# Side-chain requirements of a nanobody against a helix-turn-helix regulator

The target was a helix-turn-helix transcriptional regulator from Lactobacillaceae.

Target sequence: MSETRKLVPWEDLEKNLHLVNKHDDKIIDILTDLMAERINSGISAVKFAKKIGMKSSQLSKIEALDSIPTFATLNRYANGLGHELEIRIV

Starting nanobody, numbered sequentially along the chain: EVQLVESGGGVVQPGGSLRLSCAASGFTIKIHLMSWVRQAPGKGPEWVSSIIGRRKTTMYADSVKGRFTISRDNSKNTLYLQMNSLRPEDTALYYCAKDPDGGDNPGRSSQGTLVTVSS

No binding measurements entered this account; every structure and outcome was predicted by computation.

## Contacts along the target helix from D25 to N40

Applied to the starting template, I52R was predicted to be highly detrimental to binding. Binder I52 had rested against target T32 and M35, whereas the variant could not be placed reliably. A long, charged side chain probably suited this largely nonpolar patch poorly.

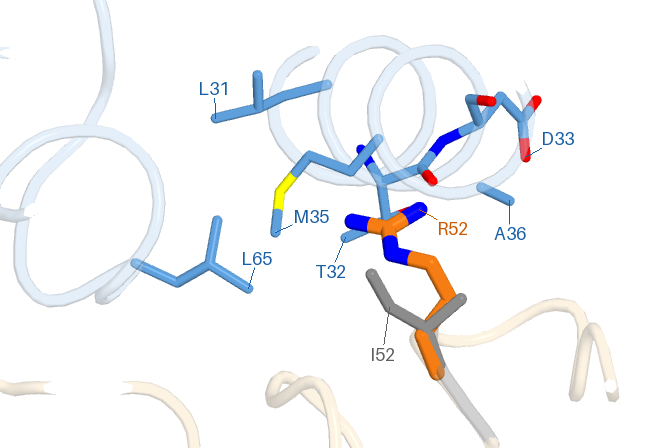
I52R overlaid on the template pose near target T32 and M35, with the old side chain gray, the new one orange and target residues blue. The close-ups each come from a single predicted structure, whose polar contacts are dashed; the text goes by what most predictions agree on, which may be fewer bonds.

With L33D/I52V, the binder was expected to engage the target far less readily. Binder L33 had lain against target M35 and I39, and no dependable complex remained. A carboxylate facing those hydrophobic residues seemed the likelier cause, although the swaps were not separated.

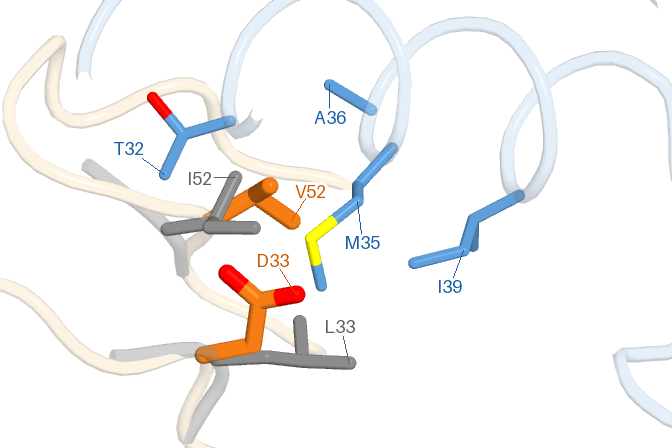
L33D/I52V overlaid on the template pose, with target T32, M35 and I39.

Introduced together, G53H/R54H proved a major setback for modelled binding. Binder G53 had grazed target T32, while R54 had formed salt bridges with target D25 and D29. The variant's position was uncertain; histidine may have crowded the first site and supplied too little charge at the second.

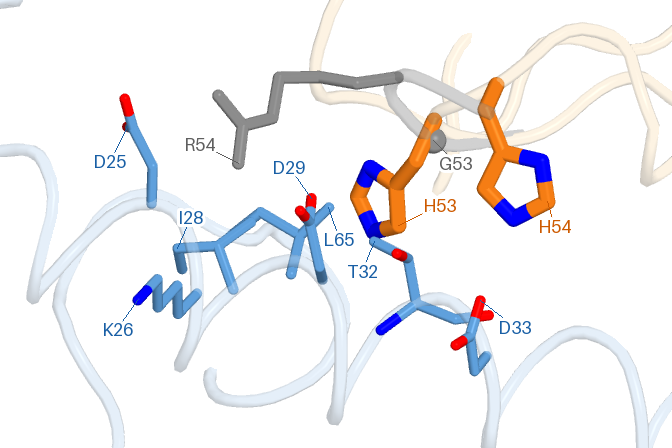
G53H/R54H overlaid on the template pose, with target D25, D29 and T32.

It appeared that R54Y/M59T left predicted affinity far lower. The swaps removed the charge facing target D25 and D29 and shortened the side chain that had reached target I39 and N40. Either change could have explained why no convincing arrangement emerged.

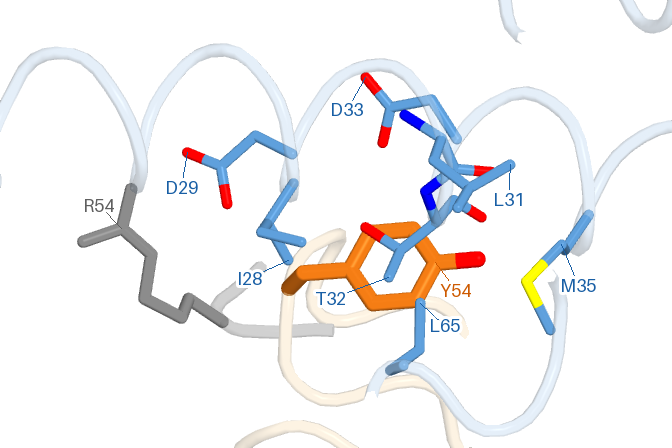
R54Y overlaid on the template pose, with target I28, D29 and T32.

The L33G variant's affinity was estimated to be far below that of the template. Glycine offered no side chain to cover target M35 and I39, and the binder had no well-defined placement. This single swap suggested that the leucine's packing mattered, although added backbone flexibility may also have contributed.

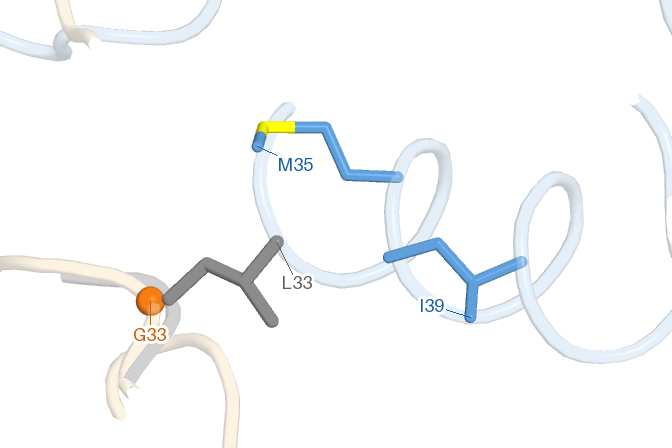
L33G overlaid on the template pose, with target M35 and I39.

The next change was L33V/I52L, and the computed hold was much looser. The original pair had covered target T32, M35 and I39, but the variant gave no trustworthy complex. Since both replacements were hydrophobic, length and branching apparently mattered at one or both positions.

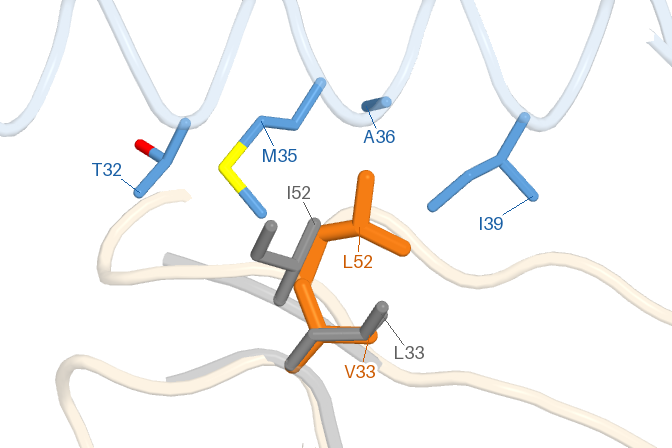
L33V/I52L overlaid on the template pose, with target T32, M35 and I39.

Applied alone, R54H was predicted to be detrimental to binding. Mostly neutral histidine was unlikely to replace the salt bridges to target D25 and D29, and the binding geometry became uncertain. The loss was smaller than with G53H/R54H, implying that G53H had carried its own cost.

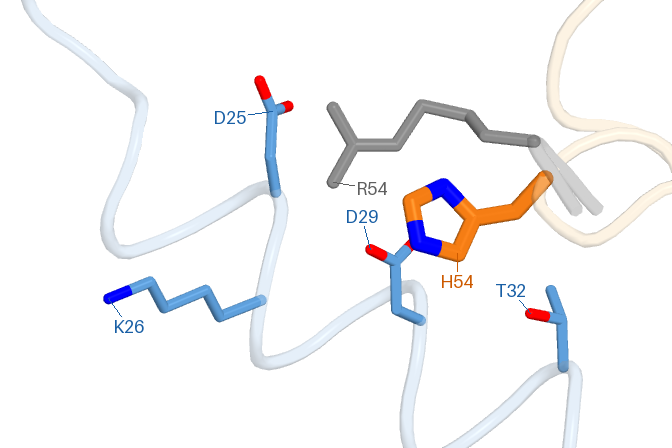
R54H overlaid on the template pose, with target D25 and D29.

Carrying K30S/L33W, the nanobody was expected to bind much less readily. Binder K30 had made no consistent contact, so suspicion fell on tryptophan, perhaps too bulky for leucine's place against target M35 and I39. No reliable complex was available to confirm this, and the starting design remained the template.

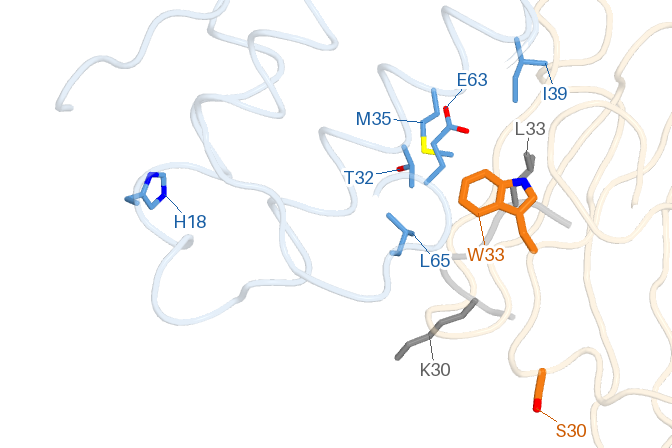
K30S/L33W, with target residues including M35 and I39.

## The target loop around L65 and neighbouring surfaces

Introduced into the template, H32K was an improvement for predicted binding. Binder H32 had leaned on target L65 and hydrogen-bonded to the backbone of A64. Lysine bonded to both backbones and formed a salt bridge with target D66, as suited a flexible, positively charged donor. These gains presumably outweighed the loss of three contacts: binder I31 with target I28, binder T57 with target A36, and the salt bridge from binder R54 to target D25. The swap was carried forward.

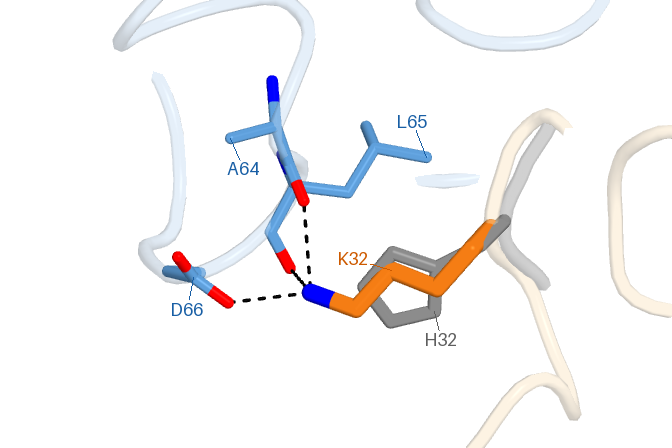
H32K beside target A64, L65 and D66.

The I52V/G103F pair appeared to leave computed affinity higher. Valine kept isoleucine's contact with target T32 but not M35, and binder position 103 had no stable partner before or after. Binder K32 also lost its bond to target L65, and binder D101 its contact with target A45. The contacts did not explain the gain, and both swaps entered the template.

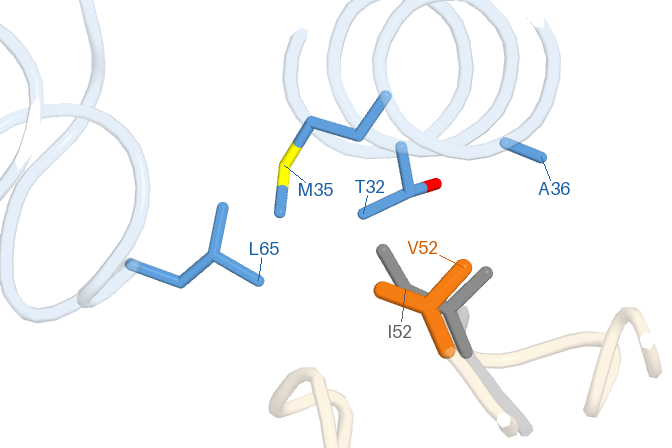
I52V beside target T32, M35 and A36.

The N105E variant's affinity was estimated to be close to that of the template. Neither asparagine nor glutamate engaged the target consistently, so the added charge probably lay outside the interface. The swap was not retained.

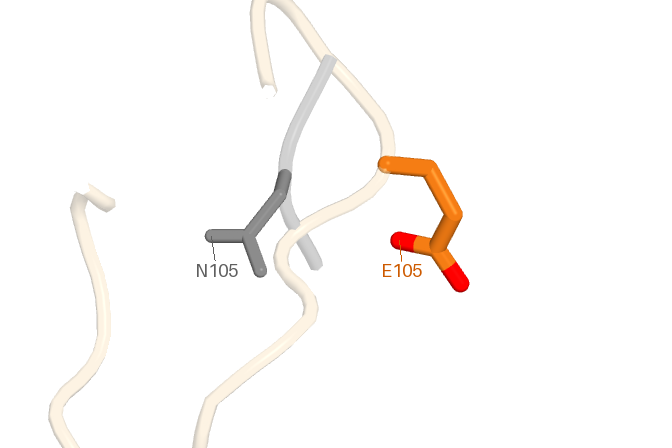
N105E, with no target residue near enough to be drawn.

The following step, I31N/R54N, made the modelled hold far looser. Binder I31 had touched target L65, and binder R54 had again paired with both target D25 and D29. The variant could not be positioned with confidence, plausibly because asparagine supplied neither a hydrophobic surface nor a positive charge.

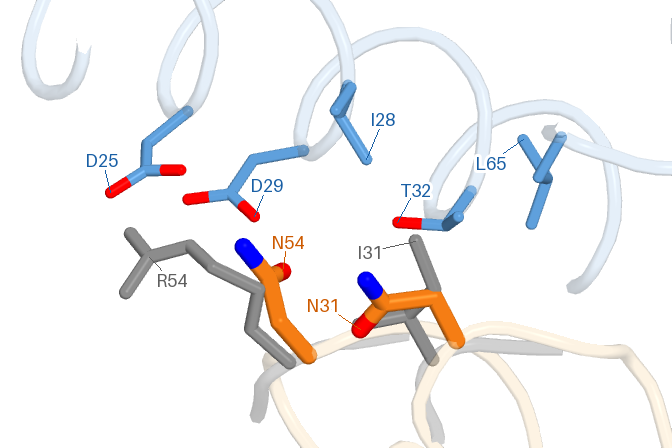
I31N/R54N overlaid on the template pose, with target D25, D29 and L65.

Applied to the template, I31Y/K32L was predicted to weaken binding. Tyrosine only brushed target L65, against which isoleucine had packed. Leucine rested on target A64 but could reproduce neither lysine's backbone hydrogen bond there nor its salt bridge to target D66. Both swaps gave up interactions with the loop, so neither could be blamed alone.

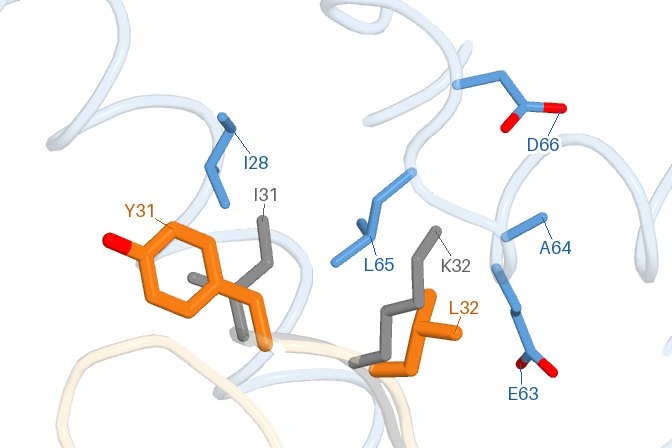
I31Y/K32L beside target A64, L65 and D66.

## The binder's CDR3 loop

With P100L/G102P, the binder was expected to engage the target more readily. Contact with target I39 passed from binder P100 to the new P102, while L100, like the former G102, had no regular partner. Binder D101 gained a salt bridge with target R38, binder D99 met target A64, and binder K32 recovered its bond to the target L65 backbone. Contacts from binder W47 to target I39 and binder M59 to target N40 disappeared. Moving the proline may have reshaped the loop to present its aspartates better, and both swaps were kept.

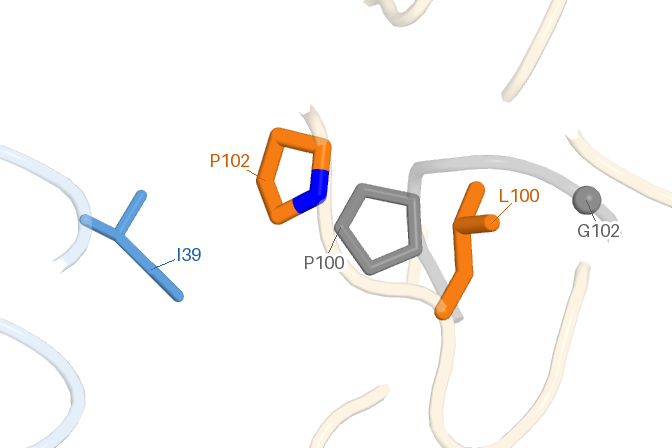
P100L/G102P near target I39, with the previous binder overlaid on the new pose.

## The binder's CDR2 loop and the central helix face

Introduced into this template, R54H/T57R was a severe setback for predicted binding. Binder R54 had bridged to target D25 and D29, and binder T57 had sat against target A36. No secure placement remained; the new arginine evidently did not compensate for the one removed and may have crowded the helix.

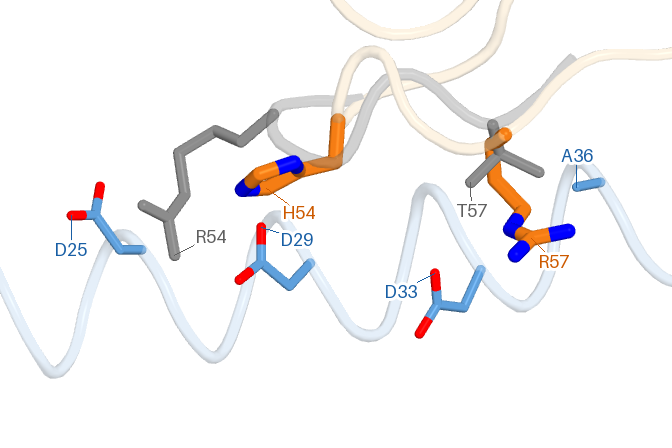
R54H/T57R overlaid on the template pose, with target D25, D29 and A36.

It seemed that G53L left modelled affinity much lower. Glycine had only skimmed target T32, and the leucine variant yielded no dependable complex. The position probably needed glycine's small size or backbone freedom, in keeping with the apparent cost of G53H.

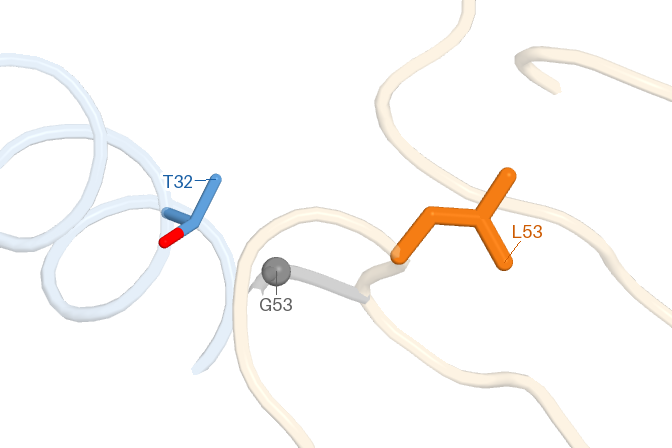
G53L overlaid on the template pose, with target T32.

The G53N/R55H variant's affinity was estimated to fall far short of the template's. Binder R55 had formed salt bridges with target D29 and D33, and the variant's orientation was unresolved. Lost charge was a plausible cause, but replacing the glycine beside target T32 might have sufficed.

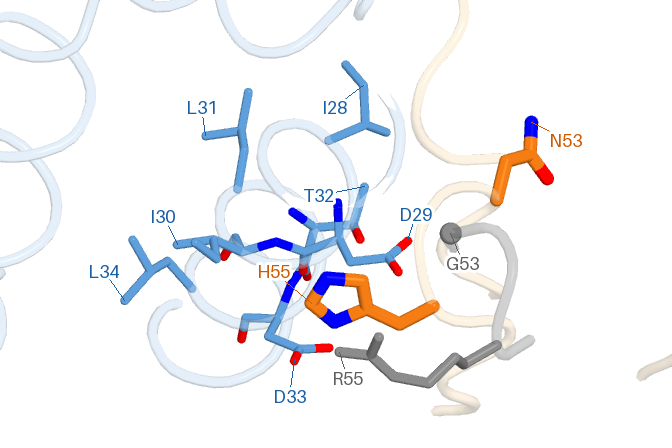
G53N/R55H overlaid on the template pose, with target D29, T32 and D33.

When the change was V52Y, the computed hold became much looser. Tyrosine touched target M35 as well as T32, where valine had touched only T32, but binder L33 lost target I39. The ring may have disturbed neighbouring packing, so an additional contact did not mean a better fit.

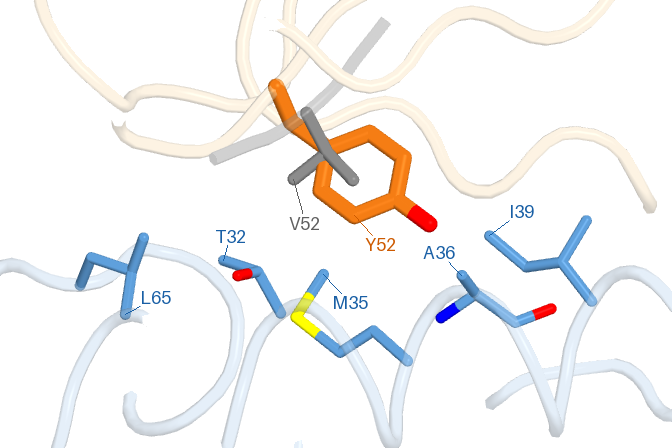
V52Y beside target T32, M35 and I39.

Applied together, L33I/P102M was predicted to be strongly detrimental to binding. Isoleucine scarcely reached target I39, whereas leucine had covered both M35 and I39, and methionine lost proline's contact with target I39. The binder shifted, giving up hydrogen bonds from its K32 and D101 to the backbones of target L65 and A45, along with binder D99's contact with target A64. Altered branching, a more flexible loop, or both could have been responsible.

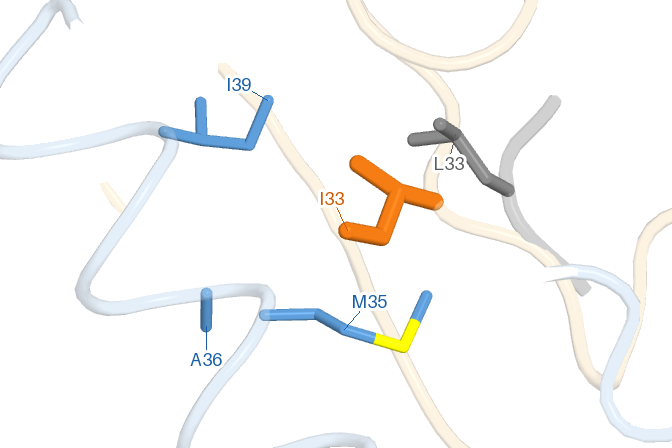
L33I beside target M35, A36 and I39.

## The interface as a whole

The best design carried H32K/I52V/P100L/G102P/G103F. It was predicted to bind far better than the starting nanobody, with a confidently modelled interface in which binder F103 now lay against target I39, G42, I43 and S44.

Final sequence: EVQLVESGGGVVQPGGSLRLSCAASGFTIKIKLMSWVRQAPGKGPEWVSSIVGRRKTTMYADSVKGRFTISRDNSKNTLYLQMNSLRPEDTALYYCAKDLDPFDNPGRSSQGTLVTVSS

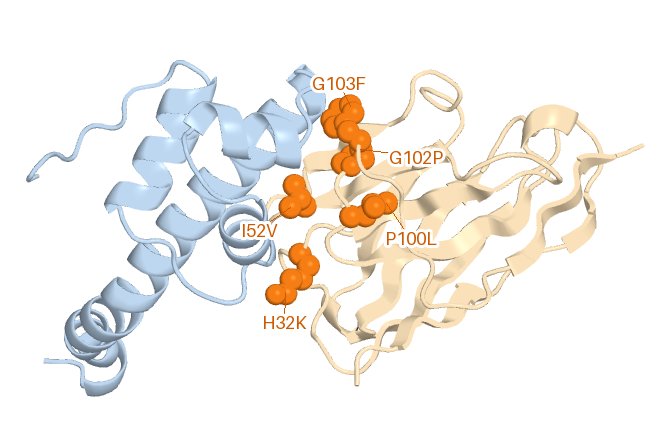
The final complex, with the target pale blue, the binder pale orange and side chains differing from the start as orange spheres.

The predictions favored a closely fitted hydrophobic centre: leucine at binder position 33 against target M35 and I39, valine or isoleucine at 52 against target T32, and glycine at 53. Binder I31, T57 and M59 supplied surrounding packing. At the acidic edges they favored lysine at binder 32 for target D66 and the adjoining backbone, and arginine at 54 for target D25 and D29. Binder R55 complemented target D29 and D33, although it was never tested alone. In CDR3, the preferred arrangement placed binder P102 and F103 on target I39 and binder D101 beside target R38, on evidence from paired swaps only.

The predictions argued against removing the positive charge at binder 54, replacing glycine at 53, or putting a bulky residue at 52. Every variant lacking binder L33 also fared much worse, even those with another hydrophobic residue there, although most carried a second swap.